Student: The target is a fungal glycine cleavage system H protein, with this sequence: MVSRVRYELRSCYVSLAIAKKYTSDHEAVIFDDETNVGTVTITDYAQTSLGDVVFVELPQEGSEVEQGAMIGAVESVKAASDIFSPISGKVVSINEELAGQPSLLNKSPEDKGWLCKIELSNPSELDELMTAEQYKAHCES

The starting design is a 70-residue minibinder: LIALYTIYRNRLEELYDYLRDNLLPKYSEEEWYTDPEGYRIYKQMERIMIRIGKYNLKIEKEKEKARAAQ

Predicted structure:
């Protein structure tokens, strides 16, 4: 049982689990099992490797995506990277601030620089992704 | 959609021009194929041009929809 949301739900709640999972391509998903929605980001490792981000392509709201499919791209002067979906589902929201402020990916990659939110069609796919410890080991190898 | 795709295309063109005018000239044409950084810049420019082409097509399709809805 994870206590991360206790202060929000203390009066009436059994603790919620919020899982953060990672891909080998440096994407992360923050899954909320109450809503069945995963928030997709790049990692802090990825933004450091990219340098100053100048362009972000996001998926179309309402589209269906499959795990591993290309859903967007990030361009900097130093590097370019495609973004692959960590999960399958429907894109229910995109971060429109990134169109005007791509640098949010540098300043707050795993929070304010979120890319899109996907309602999962196959939650078992989360079990195939890396934990934070596995991802840290991946980055160090 | 036409306005959004135009913004994306224009930003990609600005990045392409920056790479072409400021970074790629630091390398000879031979180095575009033999130097790791020269090759990276060259391939990034190729990738940007392909994406610009995709947005040009999206813009044209949206213009056709607008004419047909008239």
């Amino acid at each position: 049982m994870v206590s991360r949301v206790r202060y929000e739900l203390r009066s009436c709640y059994v603790s919620l689990a919020i899982a953060k999972k990672y891909t080998s391509d440096h994407e992360a998903v923050i899954f909320d099992d109450e809503t069945n929605v995963g928030t997709v980001t790049i990692t802090d490792y990825a933004q450091t490797s990219l340098g100053d981000v100048v362009f972000v392509e996001l998926p179309q709201e309402g589209s269906e995506v499959e795990q591993g499919a290309m859903i967007g791209a990030v361009e900097s002067v130093k590097a370019a990277s495609d973004i692959f979906s960590p999960i399958s589902g429907k894109v229910v929201s995109i971060n429109e601030e990134l169109a005007g402020q791509p640098s949010l990916l540098n300043k707050s990659p795993e929070d304010k620089g979120w890319l899109c939110k996907i309602e999962l069609s196959n939650p078992s796919e989360l079990d195939e992704l890396m934990t934070a410890e596995q991802y840290k080991a991946h980055c160090e190898s | 959609l036409i306005a959004l795709y135009t913004i994306y295309r224009n930003r990609l063109e600005e990045l392409y021009d920056y790479l072409r005018d400021n970074l790629l000239p630091k390398y000879s044409e031979e180095e575009w194929y033999t130097d790791p950084e020269g090759y990276r810049i060259y391939k990034q420019m190729e990738r940007i041009m392909i994406r610009i082409g995709k947005y040009n097509l999206k813009i044209e399709k949206e213009k056709e929809k607008a004419r047909a809805a008239q």

Tutor: Every structure here is predicted, and each effect on binding comes from a computed interface score rather than a measurement.

Student: What does Tyr55Arg do in the binder's third helix?

Tutor: It is computed to be unfavorable. Binder Tyr55 only grazes the target's Glu57. Arginine could in principle pair with that acid, but the variant has no reliable predicted pose, so the contacts cannot explain the loss.

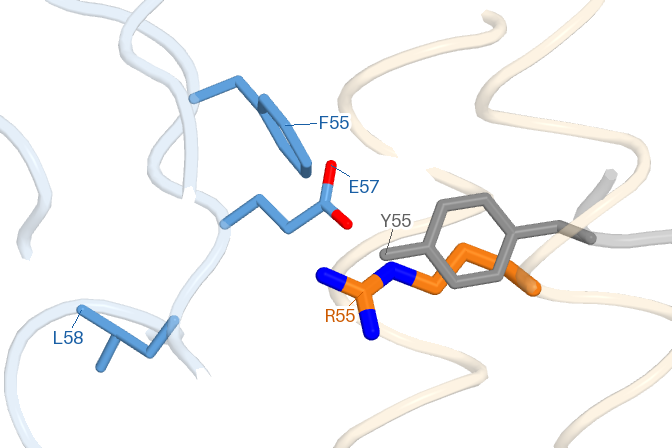
Tyr55Arg near target Phe55, Glu57 and Leu58, with the old side chain gray, the new one orange and target residues blue. Throughout, dashed lines are the polar contacts of just the one model drawn; only those that persist from model to model count as bonds in the text.

Student: What about Leu12Ala together with Tyr55Phe?

Tutor: The pair is expected to hurt. Leu12, in the binder's first helix, rests against the target's Phe55. Alanine shortens that hydrophobic side chain, while the other change removes a hydroxyl from binder Tyr55. The pose is uncertain, and neither change can be blamed alone.

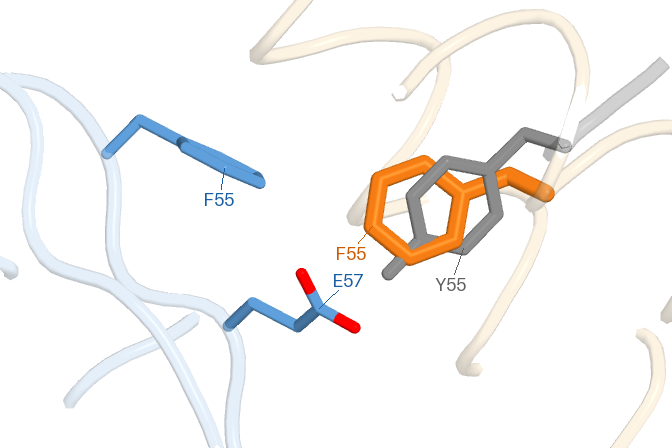
Tyr55Phe on the binder, with target Phe55 and Glu57.

Student: And Arg47Tyr, in the third helix?

Tutor: By the score, it is inferior. Binder Arg47 forms salt bridges with target Glu75 and Asp82 and lies against Ala80. No dependable pose emerges with tyrosine, but losing a positive charge between two acids is a plausible cause.

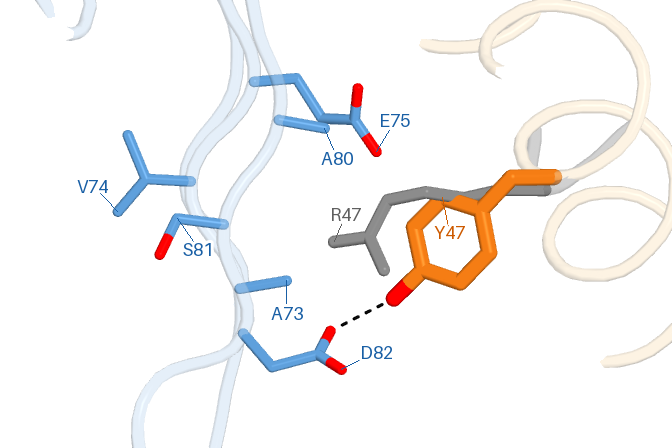
Arg47Tyr beside target Glu75, Ala80 and Asp82.

Student: How does Arg11Asn fare in the first helix?

Tutor: It is computed to be about neutral, so the starting design remains the running best. Asparagine keeps the arginine's hydrogen bond to the backbone of target Ala99, although binder Arg47 loses touch with target Ala80. The charge at position 11 seems dispensable.

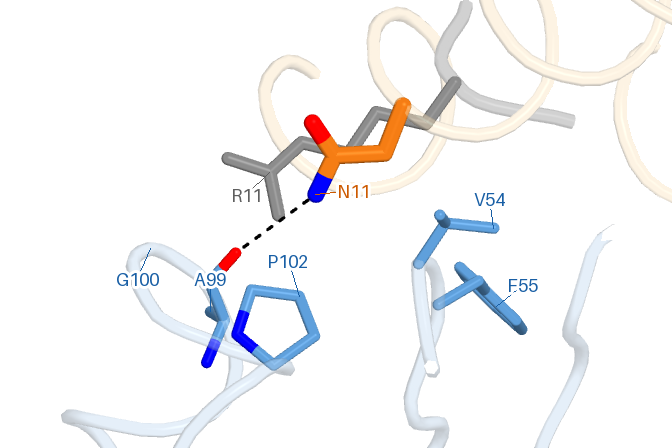
Arg11Asn near target Ala99, Gly100 and Pro102.

Student: What happens with Leu12Phe?

Tutor: It is expected to hurt badly. The leucine's contact with target Phe55 gives way to a complex that cannot be placed with confidence. Phenylalanine is also hydrophobic, so its bulk or flat shape may be the difficulty.

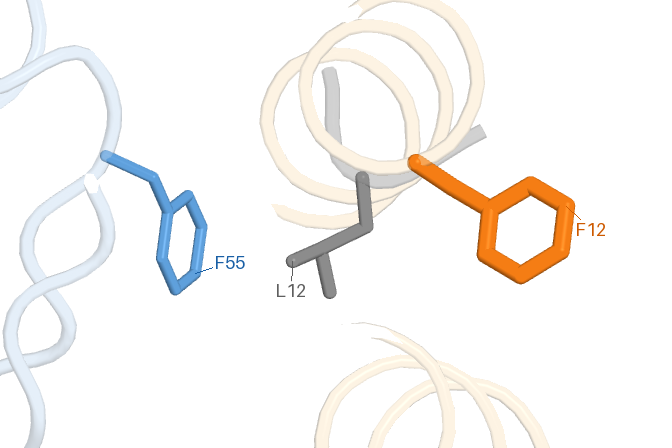
Leu12Phe and target Phe55, with the variant laid onto the earlier design's pose.

Student: And Leu19Glu, further along that helix?

Tutor: That is computed to be strongly unfavorable. Binder Leu19 just brushes target Val77, and the variant's pose is unresolved. So light a contact hardly explains the loss; perhaps a charge here disturbs the binder's own packing.

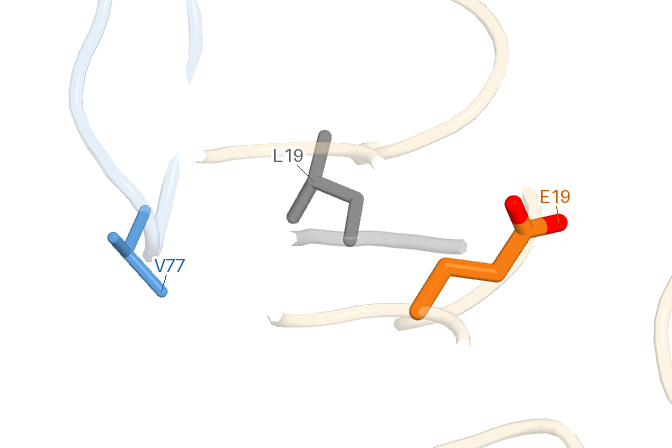
Leu19Glu and target Val77, with the variant superimposed on the earlier design's pose.

Student: What if Leu12His is combined with Tyr55Gln?

Tutor: The combination is inferior by the score, with no trustworthy pose. It puts a polar ring in place of the leucine touching target Phe55, and an amide in place of the tyrosine near target Glu57. Either or both could matter.

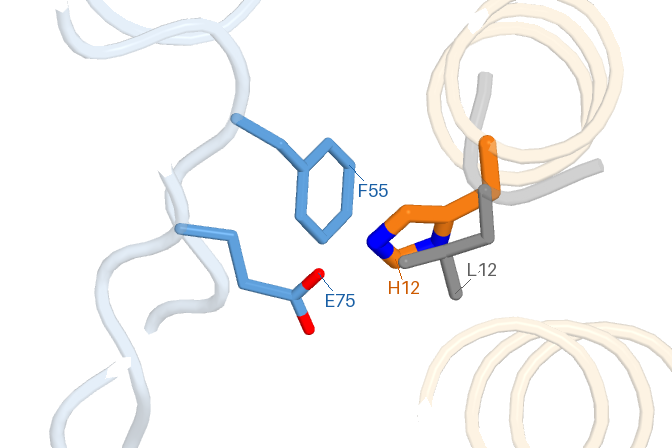
Leu12His with target Phe55 and Glu75.

Student: And Arg11Leu with Leu12Gln?

Tutor: Together they are expected to hurt greatly. Leucine has no side-chain donor to replace the arginine's hydrogen bond to target Ala99, and glutamine is a more polar neighbor for target Phe55. With two changes and no clear pose, the cause stays open, though every variant so far that replaces binder Leu12 scores worse.

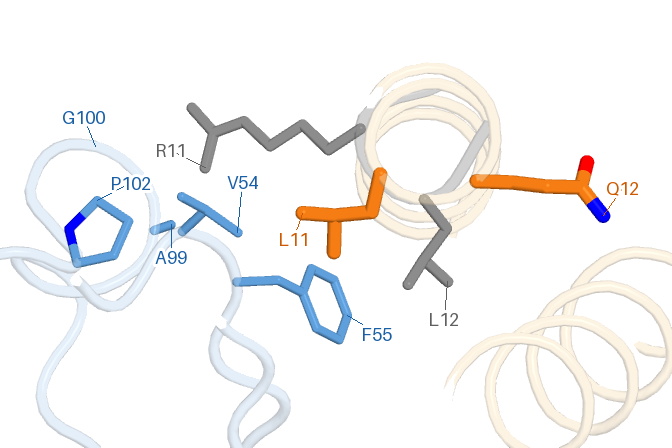
Arg11Leu and Leu12Gln near target Phe55 and Ala99, laid onto the earlier design's pose.

Student: What do Ile7Leu and Arg51Lys do together?

Tutor: They are computed to be strongly favorable, and this variant becomes the running best. In the first helix, Ile7 has no consistent target contact, while leucine lightly touches target Ala99. In the third, Arg51 pairs with target Glu57 and Asp82, while lysine keeps only Glu57. These contacts do not explain so large a gain, and neither change can be credited alone.

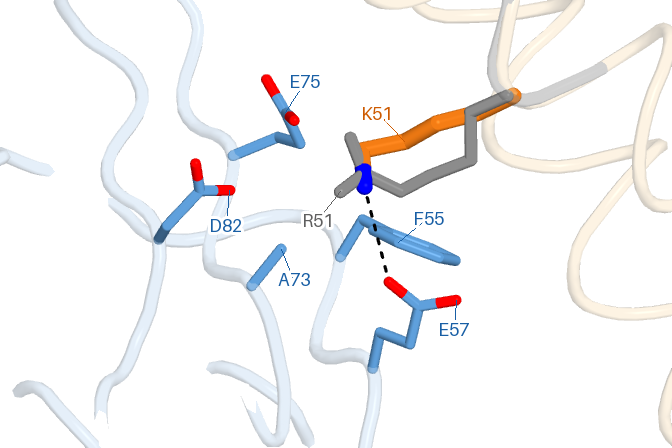
Arg51Lys near target Glu57 and Asp82.

Student: On that design, how about Leu15Phe with Gln44Arg?

Tutor: This variant is far inferior by the score. In the first helix, phenylalanine keeps the leucine's contacts with target Val54 and Val77. In the third, Gln44 hydrogen-bonds to target Glu75 and the backbone of Ser76 and Ala79; arginine makes the first a salt bridge and adds a backbone bond to Val77, but leaves Ala80.

Binder Tyr8 also gains a backbone bond to target Leu58. However, binder Tyr18 and Arg40 lose their contacts with target Val77, and Arg40 stops leaning on Lys78. The larger side chains may displace their neighbors from this loop.

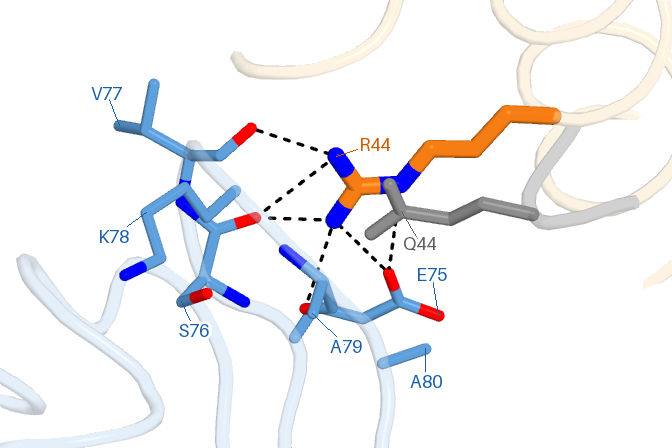
Gln44Arg beside target Glu75, Ser76, Val77 and Ala79.

Student: What about Tyr8Gln in the first helix?

Tutor: It is expected to help, and it joins the running best. The tyrosine lies against target Phe55 and Ala99. Glutamine keeps the Phe55 contact and hydrogen-bonds to the backbone of target Val56. Its amide probably suits an exposed backbone group on that strand.

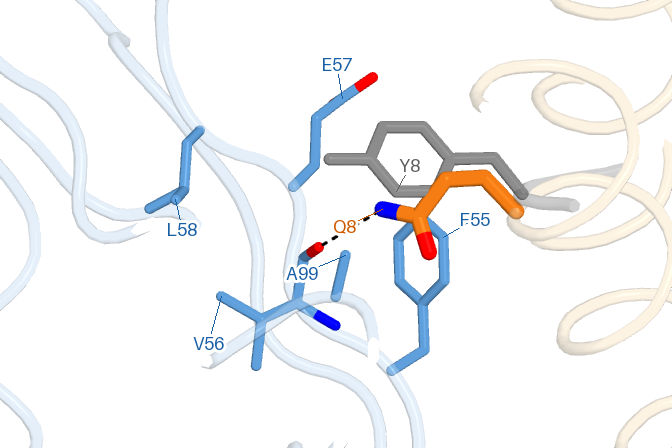
Tyr8Gln near target Phe55, Val56 and Ala99.

Student: And Leu15His?

Tutor: It is computed to be very unfavorable. Binder Leu15 nestles against target Val54, Ser76 and Val77. Histidine keeps Val54 and bonds to the Ser76 backbone, but loses Val77, as do binder Tyr18 and Arg40. Binder Gln44 also leaves target Ala80. One hydrogen bond apparently cannot repay the disrupted packing.

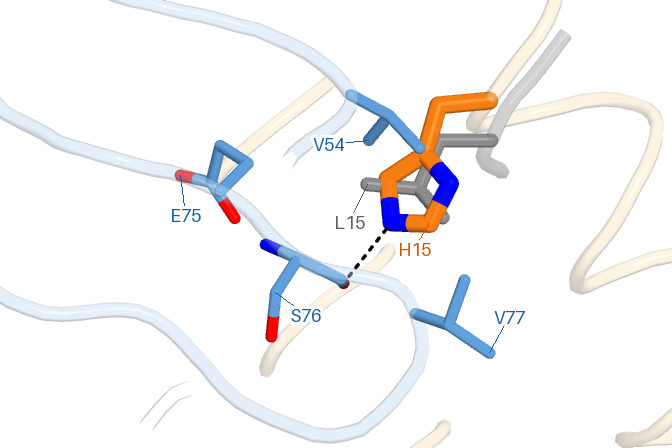
Leu15His among target Val54, Ser76 and Val77.

Student: How does Arg11Phe compare?

Tutor: It is superior by the score and is carried forward. In the running best, arginine bonds to the backbone of target Ala99 and Gly100 and touches Pro102. Phenylalanine gives up those bonds and sits against target Phe55, Gly100 and Pro102. Binder Leu4 now meets target Glu96 and Ala99, and binder Leu7 meets Gly100. The ring likely covers this largely nonpolar patch better than arginine or asparagine does.

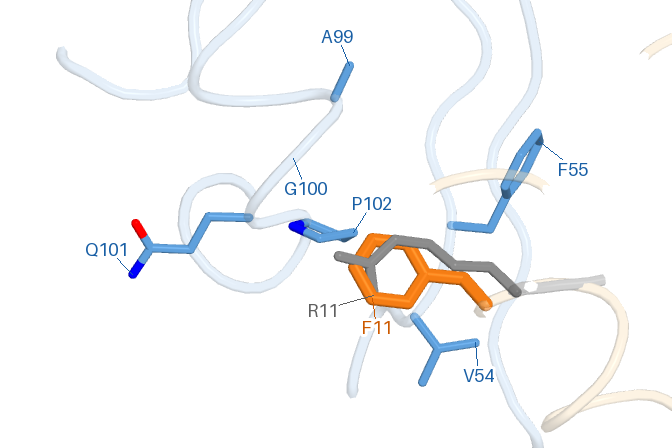
Arg11Phe with target Phe55, Gly100 and Pro102.

Student: What about Leu4Val with Tyr18Asp, both in the first helix?

Tutor: They are expected to hurt substantially. Valine barely reaches target Ala99, where leucine covers both Glu96 and Ala99. Aspartate only skims target Val77, which the tyrosine lies against. Binder Leu23 picks up Val77, but binder Phe11, Gln44 and Arg47 each lose packing. Both shorter side chains give up coverage, so their shares cannot be separated.

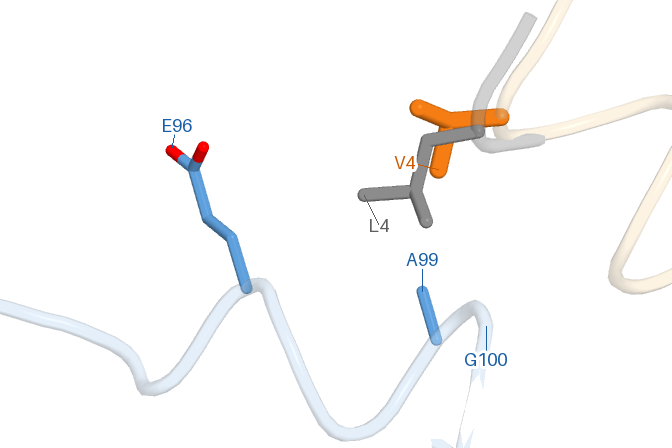
Leu4Val near target Glu96, Ala99 and Gly100.

Student: And Leu15Met?

Tutor: By the score, it is much inferior. Methionine keeps the leucine's target partners and adds Glu75, yet binder Phe11 comes off target Phe55, and binder Gln44 off Ala80. The longer side chain may shift how the helices sit.

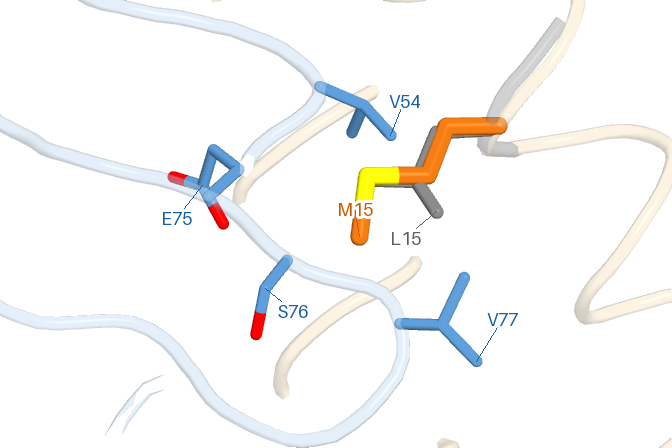
Leu15Met with target Val54, Glu75, Ser76 and Val77.

Student: What does Leu15Phe do alone?

Tutor: It is computed to be strongly unfavorable. Like methionine, it adds target Glu75 and costs the same Phe11 and Gln44 contacts; binder Leu4 also loses target Ala99. This site seems to need leucine's shape as well as its hydrophobicity. The change could account for the earlier loss alongside Gln44Arg, leaving that arginine's own effect unknown.

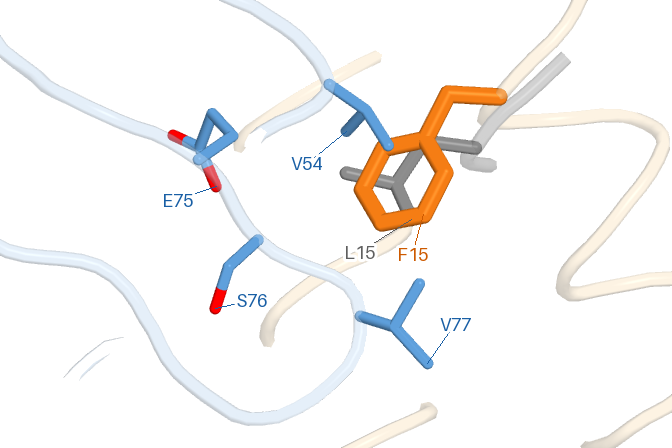
Leu15Phe with target Val54, Glu75, Ser76 and Val77.

Student: And Lys58Arg, in the third helix?

Tutor: It is expected to make little difference and is not kept. The lysine grazes target Gln60, whereas arginine forms a salt bridge with target Glu57. Binder Lys51 already pairs with that acid, so another partner may add little.

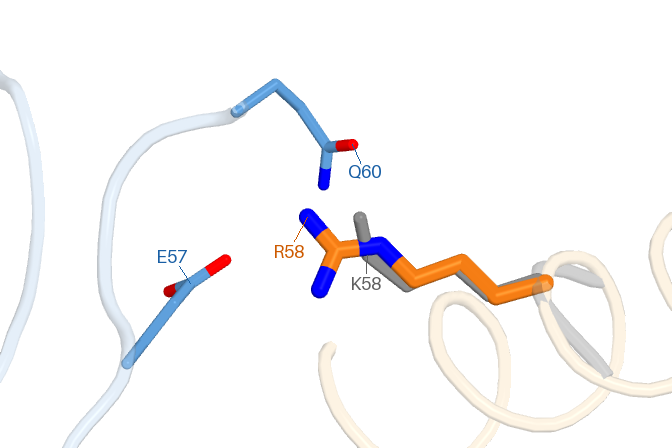
Lys58Arg near target Glu57 and Gln60.

Student: What about Arg47Gln?

Tutor: It is expected to hurt. The arginine bridges target Glu75 and Asp82, bonds to the Ser81 backbone and rests on Ala80. Glutamine holds no lasting target contact, and binder Lys51 gains target Phe55 while binder Phe11 loses it. As with tyrosine here, arginine's charge and reach are probably what is missed.

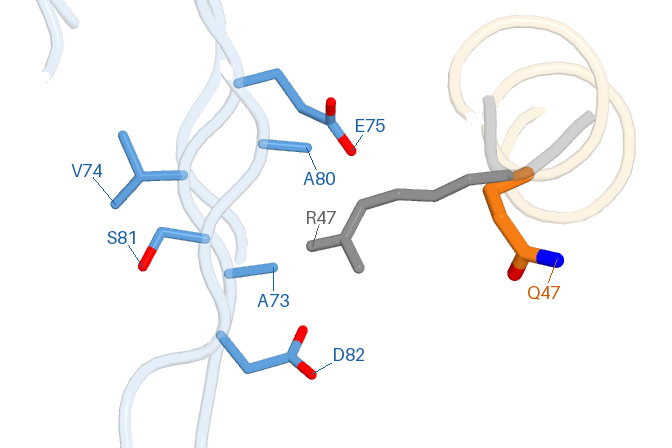
Arg47Gln beside target Glu75, Ala80, Ser81 and Asp82.

Student: Which design is best overall?

Tutor: The one carrying Ile7Leu, Tyr8Gln, Arg11Phe and Arg51Lys. It is far superior to the start by the score, and its interface is confidently predicted: LIALYTLQRNFLEELYDYLRDNLLPKYSEEEWYTDPEGYRIYKQMERIMIKIGKYNLKIEKEKEKARAAQ

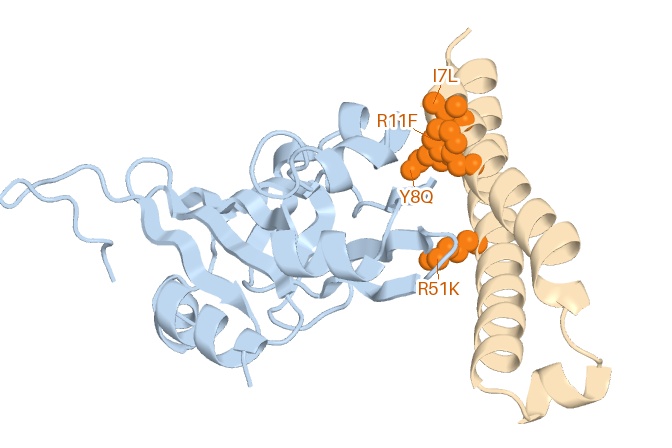
The final complex, with the target pale blue, the binder pale orange and side chains that differ from the start as orange spheres.

Student: So what does this target want from a binder?

Tutor: The predictions favor a closely fitted, mostly hydrophobic first helix. That means an aromatic ring at 11 against target Phe55, Gly100 and Pro102, leucine at 12 on Phe55, and leucine at 15 against Val54, Ser76 and Val77. Glutamine at 8 adds a bond to the target's backbone. Binder Leu4, Leu7 and Tyr18 extend the contact, though none is tested alone.

On the third helix, they favor positive and polar side chains, with arginine at 47 between target Glu75 and Asp82. Binder Lys51 and Lys54 pair with target Glu57, binder Arg40 and Gln44 bond to the backbone around the target's Val77 loop, and binder Tyr55 rests on target Phe55.

They argue against bulkier or polar replacements for binder Leu12 and Leu15, an acid at 19, arginine at 55, and removing the charge at 47. An added hydrogen bond or salt bridge does not by itself improve predicted binding, especially when neighboring side chains lose their packing.